Engineer: A cysteine stands out at this site, in a loop between two helices of the target, an M24 family metallopeptidase from Pseudoalteromonas. The binder is a nanobody, numbered sequentially along its chain rather than by an antibody scheme.

The target sequence is: MLLFGTRSALPHGKPSDVQLREGDFMLVDFGAVVNGYRSDMTRTYVFKTPTKEQQHMFDTVLKAHTAALSEVCSGTECATVNDAAANIIDAGGYQKYSGKGIGHGLGLFLHEAPFITTKNNTRLNTGNVITIEPGIYIPEIGGVRIEDDILITRDGYERLTFAPKKFILE

The starting nanobody is: QVQLVESGGGLVQAGGSLRLSCAASGFTVSSRSMYWYRQAPGKEREWVAAIFRHGGATEYADSVKGRFTISRDNAKNTVYLQMNSLKPEDTAVYYCYVSYGSKYWGQGTQVTVSA

The predicted pose of the binder on its target:
């Protein structure tokens, strides 16, 4: 999935023939199925020169993503992981523009338990594969999402997705 | 069981410095990410700083970056917020926060910055 400009604020928007312009957000969402396993990765870029607001949105999402990952290990409550990201997004001034959660389980289904939300107090287990995908979606500006797949380990996680988190293209 | 106790607040003139302490019990401060928040009268509570458990990396709200430093002392089980170049806008109750099975907040410590 590839979305440009204000369409990048659509969490599950469909592709269109809108042309890329300098300063547009570009949201790229990849999925694959290999040996029955699903993967999911999102990166967000800006074409050439970002506005100050676009830069702040990207930096906020990147900090939220980092904070969420800092909480992950076996035994961590899903709400703890969610709230680490959500608190950063809220402090950035974007509380009204984020999703209900920041991730979910991966397996035979693209979206399965555990769901990483503020209301989910169940604990992560070693061997879970989850997404961490905080995002900010502002209809008149666009959206930013950064998503990685991770494998839960006893003392942390292993990242399964490796695309660079570079913001500026060109 | 988990308890956070803030101290070190007070009255200071603009341009001055304060060091806040958050003494933790019931868990080890190095095992969790630790956070500072603040709340000014009539405003919502806002995040100020974080120190992450993995690698000890830190992050700051834009309004305090370059002026405030979060740190921890594992031997004393304590998290600090060093606040330099204080401004009247920094006047608030400052709270220490951790997520450890539940959400835990300290009682808060008042910081007042006079013009």
């Amino acid at each position: 999935m590839l979305l440009f400009g204000t369409r990048s604020a659509l969490p599950h928007g469909k592709p269109s023939d809108v042309q890329l312009r300098e300063g547009d957000f570009m949201l790229v969402d990849f999925g694959a199925v290999v040996n029955g396993y699903r993967s999911d990765m999102t990166r967000t870029y800006v074409f050439k020169t970002p506005t100050k607001e676009q830069q702040h949105m990207f930096d906020t999402v990147l900090k939220a993503h980092t904070a969420a990952l800092s909480e992950v290990c076996s035994g961590t409550e899903c709400a703890t992981v969610n709230d680490a990201a959500a608190n950063i997004i809220d402090a950035g001034g974007y509380q009204k523009y984020s999703g209900k959660g920041i991730g979910h389980g991966l397996g035979l289904f693209l979206h399965e338990a555990p769901f990483i939300t503020t209301k989910n107090n169940t604990r992560l287990n070693t061997g879970n594969v989850i997404t961490i995908e905080p995002g900010i979606y502002i209809p008149e500006i666009g959206g930013v999402r950064i998503e990685d797949d991770i494998l839960i380990t006893r003392d942390g996680y292993e990242r399964l997705t490796f695309a660079p988190k570079k913001f500026i293209l060109e | 069981q988990v308890q956070l106790v803030e101290s070190g607040g007070g009255l200071v003139q603009a341009g001055g410095s304060l060091r806040l302490s958050c003494a933790a019990s019931g868990f080890t401060v190095s095992s969790r990410s630790m956070y500072w928040y603040r709340q000014a009268p009539g405003k919502e509570r806002e995040w100020v700083a974080a120190i992450f458990r993995h690698g000890g990396a830190t992050e700051y709200a834009d309004s305090v970056k370059g002026r405030f430093t979060i740190s921890r002392d594992n031997a004393k089980n304590t998290v600090y917020l060093q606040m330099n170049s204080l401004k009247p806008e920094d006047t608030a109750v400052y709270y220490c926060y951790v997520s450890y099975g539940s959400k835990y907040w300290g009682q808060g410590t008042q910081v007042t910055v006079s013009a």

What do we know about the pair?

Analyst: Every structure here is a computed model, and every outcome is a prediction drawn from those models, with nothing measured. The starting nanobody has no reliable placement on the target. It is our initial working design, and each candidate is compared with the working design of the moment.

Engineer: Take the nanobody's Y to W at position 35 in CDR1, with F to R at position 52 in CDR2.

Analyst: Neither old residue has contacts we can trust. The candidate ranks worse and is dropped. Its placement is uncertain too, so contacts cannot explain the result.

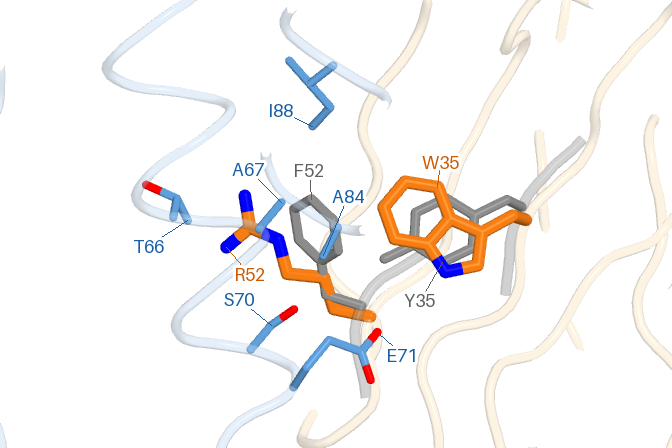
F to R at 52 and Y to W at 35 are shown with old side chains in gray, new ones in orange, and target residues including A67, S70 and E71 in blue. Here and below, any dashes link polar atoms that lie close in one sampled model; some don't hold up in repeat predictions, and the text doesn't count them.

Engineer: What about CDR3, with S to L at position 99 and G to Q at position 101?

Analyst: The old residues have no established partners. Predicted affinity is lower, so we keep the start. Both swaps add bulk to the loop, but the complex remains too uncertain to blame crowding.

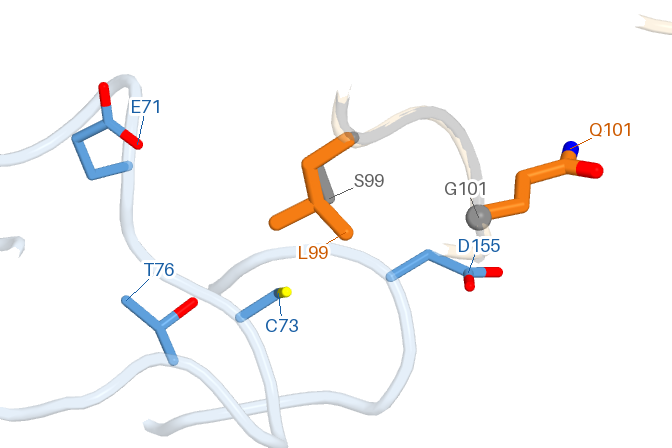
S to L at 99 and G to Q at 101 appear with target E71, C73, T76 and D155, the old binder overlaid on the new pose.

Engineer: And R to K at position 53 in CDR2, plus S to V at position 102 in CDR3?

Analyst: Again, we cannot say what the originals touch. This pair ranks worse and is set aside. Lysine preserves the positive charge and valine removes a hydroxyl, but no dependable pose shows whether either matters.

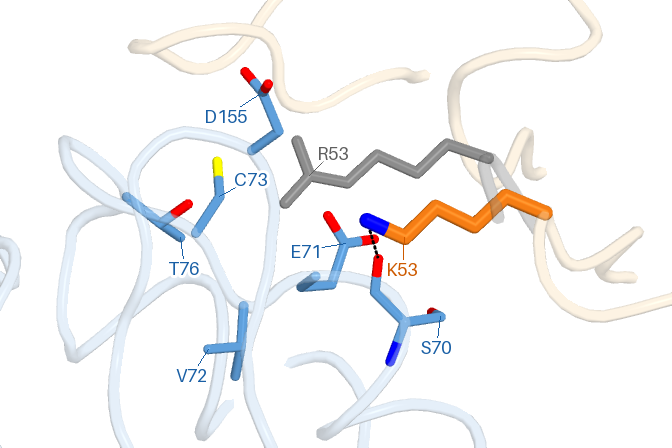
R to K at 53 is drawn with target S70, E71, V72 and C73.

Engineer: How does S to R at position 33 fare alone?

Analyst: That CDR1 serine has no known contacts at this stage. Arginine lowers predicted affinity, so serine stays. The long, charged side chain brings no convincing placement, leaving the cause open.

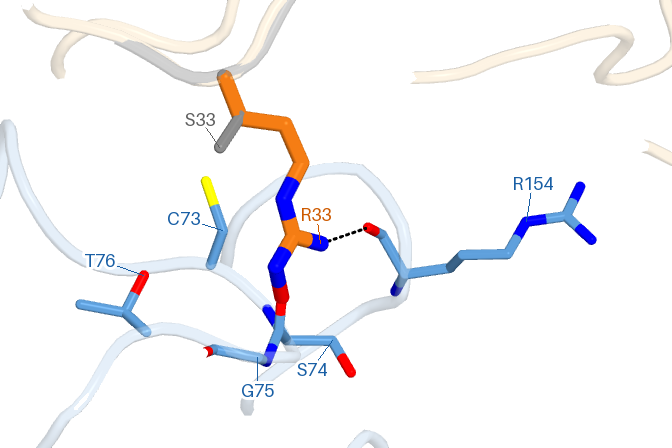
S to R at 33 appears with target C73, S74, T76 and R154, the old binder overlaid on the new pose.

Engineer: Suppose we make just F to Y at position 52.

Analyst: The phenylalanine's partners are unknown. This candidate ranks better and becomes the working design. The nanobody now has a credible pose, with Y52 lying against the target's helical T66, A67 and S70. Small side chains like these leave room for a flat ring, and the added hydroxyl may suit their partly polar surface, although it makes no identified hydrogen bond.

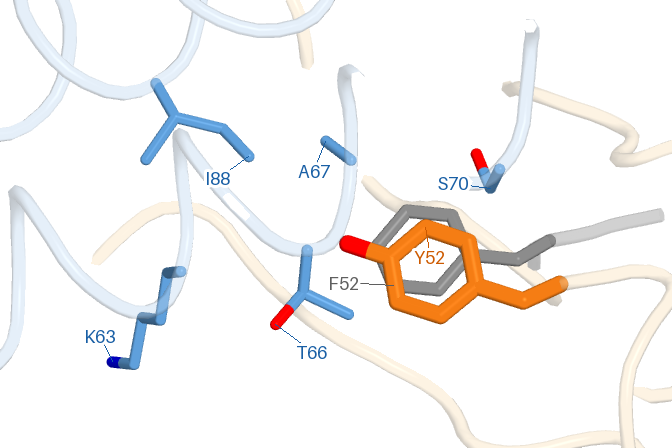
F to Y at 52 is shown beside target T66, A67 and S70.

Engineer: Then K to S at position 103, in CDR3?

Analyst: The lysine forms a salt bridge with the target's D83. Predicted affinity is higher with serine, and we carry it forward. S103 hydrogen bonds to the target's N87, and the whole nanobody shifts. Its R32 gains a salt bridge with target E77, while its Y35 and Y37 settle against target A67 and A91, respectively. Meanwhile, the nanobody's W47 leaves A91, and its E59 loses packing and a salt bridge with target K63. The shorter side chain probably permits a better overall fit, worth more than the lost charge pairs.

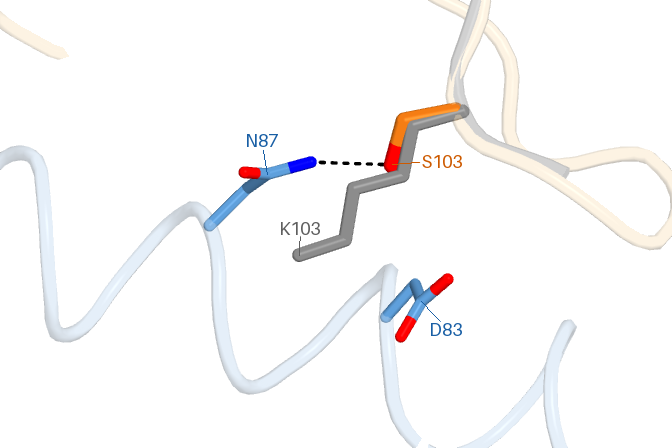
K to S at 103 appears with target D83 and N87, the old binder overlaid on the new pose.

Engineer: How about S to H at position 33 with S to L at position 99?

Analyst: S33 now hydrogen bonds to the target's S70. S99 bonds to the backbone of target T80 and nestles against T80 and A84. The candidate ranks far worse, so both serines stay. No reliable pose survives. Larger side chains may not fit so close to the helices, though either swap could be responsible.

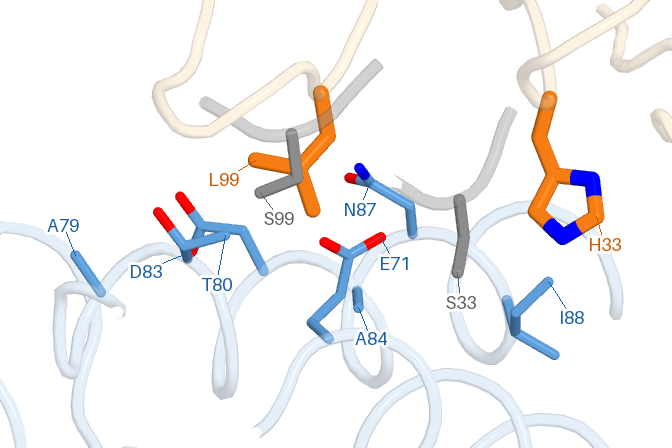
S to L at 99 and S to H at 33 are drawn with target E71, T80, D83 and A84.

Engineer: What of S to Q at position 33 and G to N at position 101?

Analyst: S33 has its bond to target S70, and G101 bonds through its own backbone to target T80. Predicted affinity falls sharply, and the pair is discarded. The placement becomes uncertain. Glutamine may be too long, or the loop may need glycine's backbone freedom; this candidate cannot separate the two.

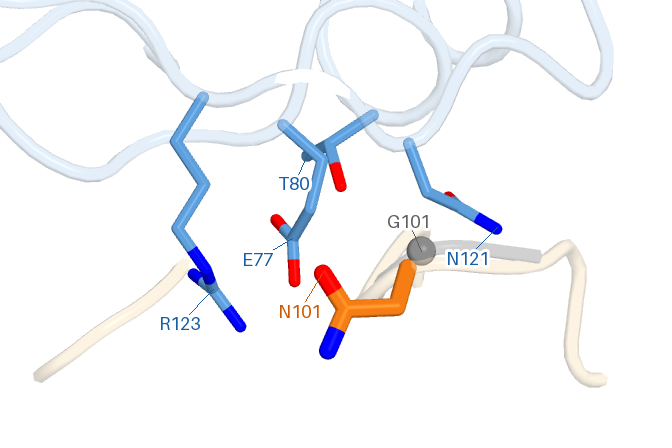
G to N at 101 appears with target E77, T80 and N121, the variant overlaid on the earlier pose.

Engineer: Consider Y to E at position 35, together with S to A at position 99.

Analyst: Y35 rests on the target's A67 and hydrogen bonds to its E71, while S99 holds the backbone of target T80. This ranks far worse and is not kept. Confidence in the pose disappears. Glutamate would replace a ring with a negative charge near E71, and alanine lacks serine's hydrogen-bonding hydroxyl. Either could be costly.

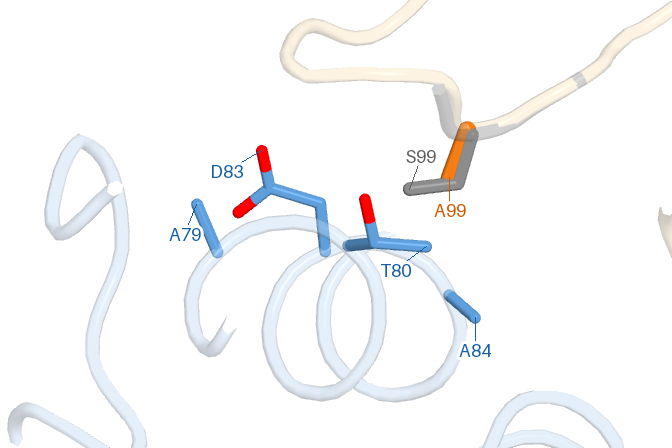
S to A at 99 appears with target A79, T80, D83 and A84, the variant overlaid on the earlier pose.

Engineer: What happens with Y to N at position 100 and S to G at position 102?

Analyst: These CDR3 residues only graze the target, Y100 at T80 and S102 at D83. Predicted affinity rises, making this the working design. The replacements touch those same residues just as lightly. Elsewhere, the nanobody's R32 now leans on target T80, and the backbone of its S33 bonds to target E71. Trimming the loop may let its neighbors settle closer, but neither swap can take the credit alone.

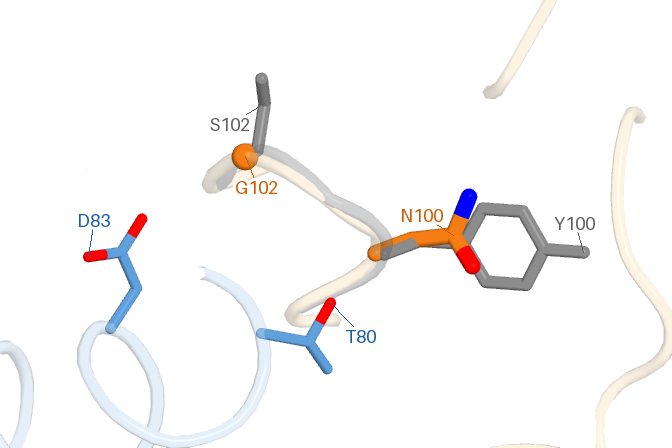
Y to N at 100 and S to G at 102 are shown with target T80 and D83.

Engineer: And S to Q at position 99, by itself?

Analyst: The serine still sits against target T80 and A84, bonded to the T80 backbone. Glutamine ranks far worse, so S99 remains. The model no longer places the nanobody convincingly, and here a single swap is responsible. The spot probably needs a side chain both short and able to hydrogen bond, which would also fit the paired results with leucine and alanine.

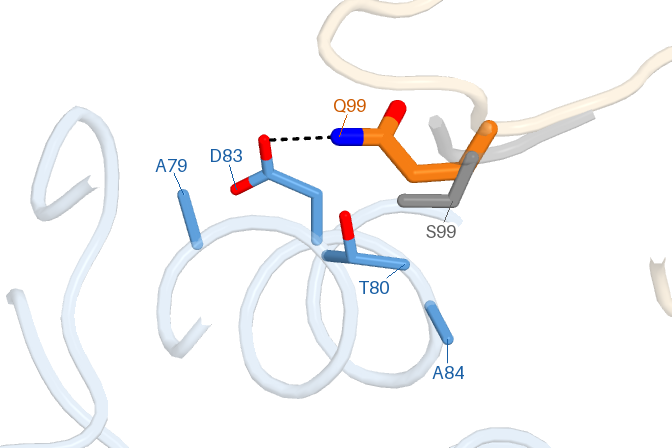
S to Q at 99 is drawn with target A79, T80, D83 and A84.

Engineer: What does S to A at position 103 do?

Analyst: In the current model, S103 only brushes target D83. Predicted affinity is much lower with alanine, and we retain serine. The pose becomes unreliable, which so faint a contact does not explain. The earlier bond to target N87 suggests that the hydroxyl matters more than this model shows.

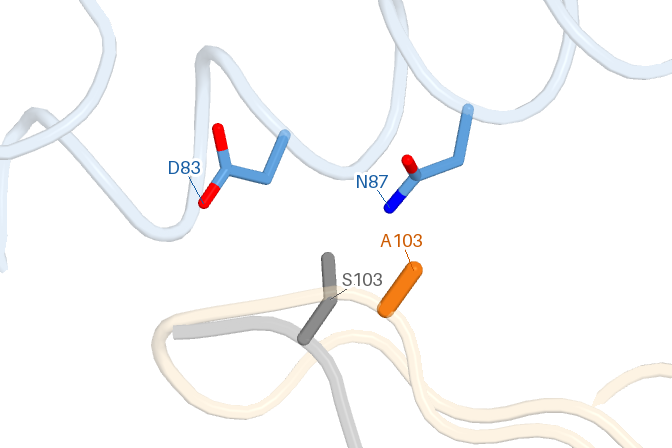
S to A at 103 is shown beside target D83 and N87.

Engineer: Take S to N at position 33 with G to L at position 101.

Analyst: S33 bonds to target S70 and, through its backbone, to target E71. The G101 backbone bonds to target T80. The candidate ranks far worse, leaving the working design unchanged. It has no trustworthy pose. Both swaps enlarge residues whose backbones lie against the target, so crowding is plausible at either place.

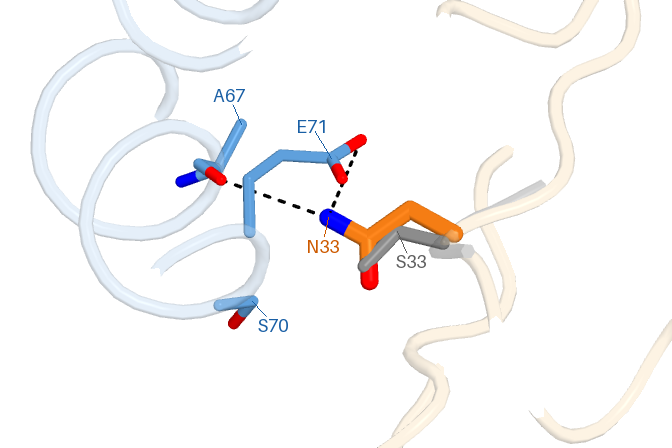
S to N at 33 is drawn with target A67, S70 and E71.

Engineer: What if we restore Y to F at position 52 and S to K at position 103?

Analyst: Y52 lies against target T66 and S70, and S103 skims target D83. Predicted affinity is lower, so tyrosine and serine stay. F52 covers target T66, A67 and S70, and K103 regains the D83 salt bridge, but the nanobody shifts. Its W47 meets target N87 and A91, and its R53 bonds to the target's S70 backbone. However, its R32 loses target E77 and T80, and its S33 loses the backbone bond to target E71. An attractive local charge pair seems not to repay the weakened CDR1 grip, though both swaps may contribute.

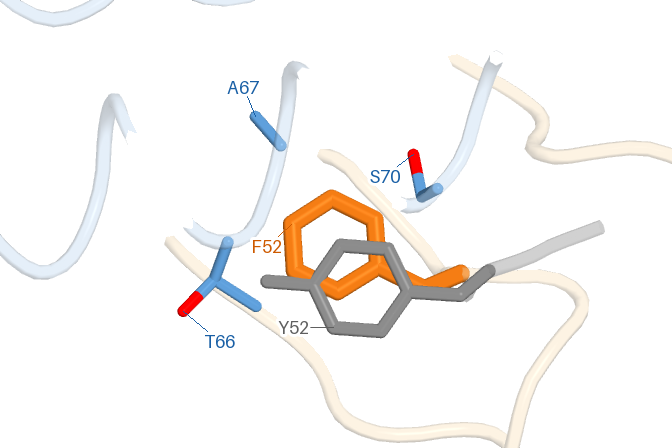
Y to F at 52 is shown with target T66, A67 and S70.

Engineer: How does R to T at position 53 compare?

Analyst: The arginine runs along target S70 and E71 and hydrogen bonds to the E71 backbone. Threonine ranks far worse and is dropped. No dependable placement remains. Arginine's reach and hydrogen-bond donors likely suit the exposed carbonyls where this helix ends, and threonine is too short to substitute.

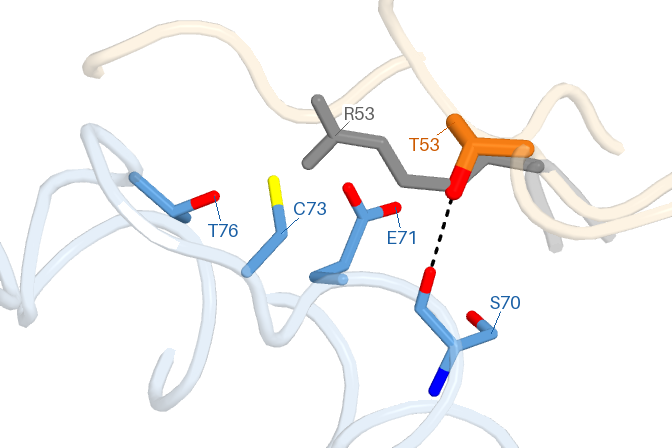
R to T at 53 is drawn with target S70, E71, C73 and T76.

Engineer: And Y to N at position 35, with R to Y at position 53?

Analyst: Y35 contacts target A67 and bonds to the E71 side chain, while R53 lies along target S70 and E71 and bonds to the latter's backbone. Predicted affinity drops steeply, so both originals stay. The pose is again uncertain. Asparagine lacks tyrosine's broad ring, and tyrosine lacks arginine's flexible, charged tip, but we cannot divide the blame.

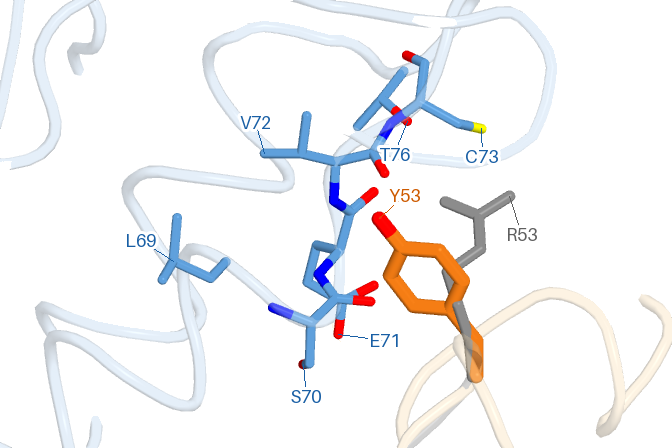
R to Y at 53 appears with target S70, E71, V72 and C73, the variant overlaid on the earlier pose.

Engineer: What about H to N at position 54 in CDR2, and Y to F at position 97 in CDR3?

Analyst: H54 rests on target S70 and bonds to the backbones of target V72 and D155. Y97 bonds to the target's D83 backbone and lies against its N87. The candidate ranks better and becomes the working design. N54 makes only glancing contact with target S70, D155 and Y157. F97 keeps the N87 packing, which the nanobody's Y37 now joins. The nanobody's R53 gives up its packing on target S70 and E71 and its E71 bond, binding the S70 and V72 backbones instead. The smaller asparagine may make room for that rearrangement, although the swaps are not isolated.

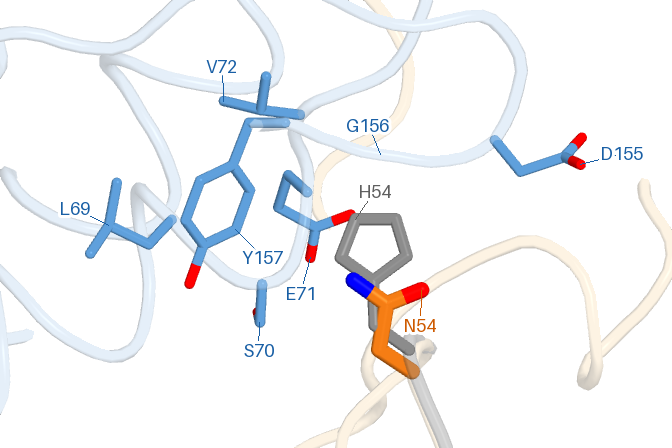
H to N at 54 is shown with target S70, V72, D155 and Y157.

Engineer: Then S to H at position 33 with Y to M at position 35?

Analyst: S33 now hydrogen bonds to target S70 and E71, and Y35 still touches target A67 and bonds to E71. Predicted affinity is far lower, and the pair is not kept. The nanobody loses its credible placement. Histidine may crowd the helix, and methionine cannot reproduce tyrosine's hydroxyl bond, so either could disrupt the hold on E71.

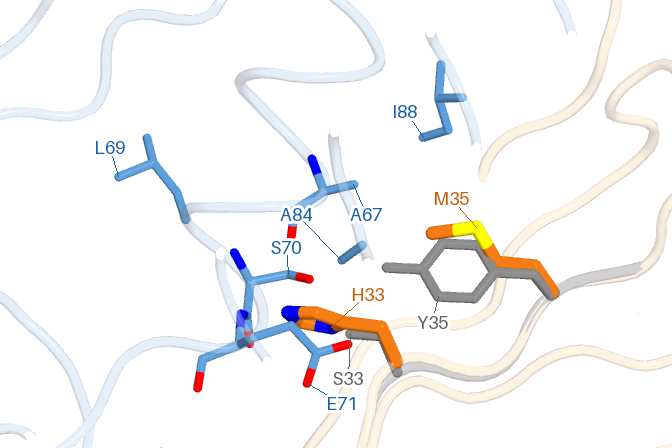
Y to M at 35 and S to H at 33 appear with target A67, S70 and E71, the variant overlaid on the earlier pose.

Engineer: Which design comes out best overall?

Analyst: The one carrying Y52, N54, F97, N100, G102 and S103. It ranks far better than the start, and its predicted interface is confident.

Its sequence is: QVQLVESGGGLVQAGGSLRLSCAASGFTVSSRSMYWYRQAPGKEREWVAAIYRNGGATEYADSVKGRFTISRDNAKNTVYLQMNSLKPEDTAVYYCFVSNGGSYWGQGTQVTVSA

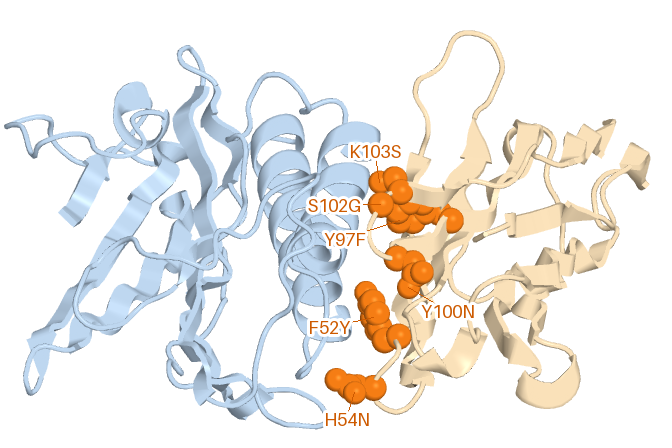
The final complex shows the target in pale blue and the binder in pale orange, with side chains that differ from the start as orange spheres.

Engineer: So what does this target want from a binder?

Analyst: The predictions favor aromatic rings against its helices, with small polar residues where the chains come closest. Along the helix ending at target E71, the nanobody uses Y52 against T66 and S70, Y35 against A67 and E71, and S33 to hydrogen bond with S70 and E71. Its long R53 reaches the target's S70 and V72 backbones and touches the cysteine, C73, while its R32 pairs with target E77.

On the neighboring helix, the nanobody's S99 and G101 hydrogen bond with target T80, and its S103 with target N87. Its F97, Y37 and W105 gather around N87, and its W47 lies against target K63 and I88.

The clearest single-swap evidence favors tyrosine at binder position 52, arginine at 53, and serine at 99 and 103. Keeping S33, Y35 and G101 is also favored, though mostly on evidence from paired swaps, and smaller residues at 54, 100 and 102 appear acceptable. The predictions argue against adding bulk at 33, 99 or 101, shortening R53, removing the hydroxyl at 103, or pursuing a salt bridge to target D83 at the expense of the overall fit.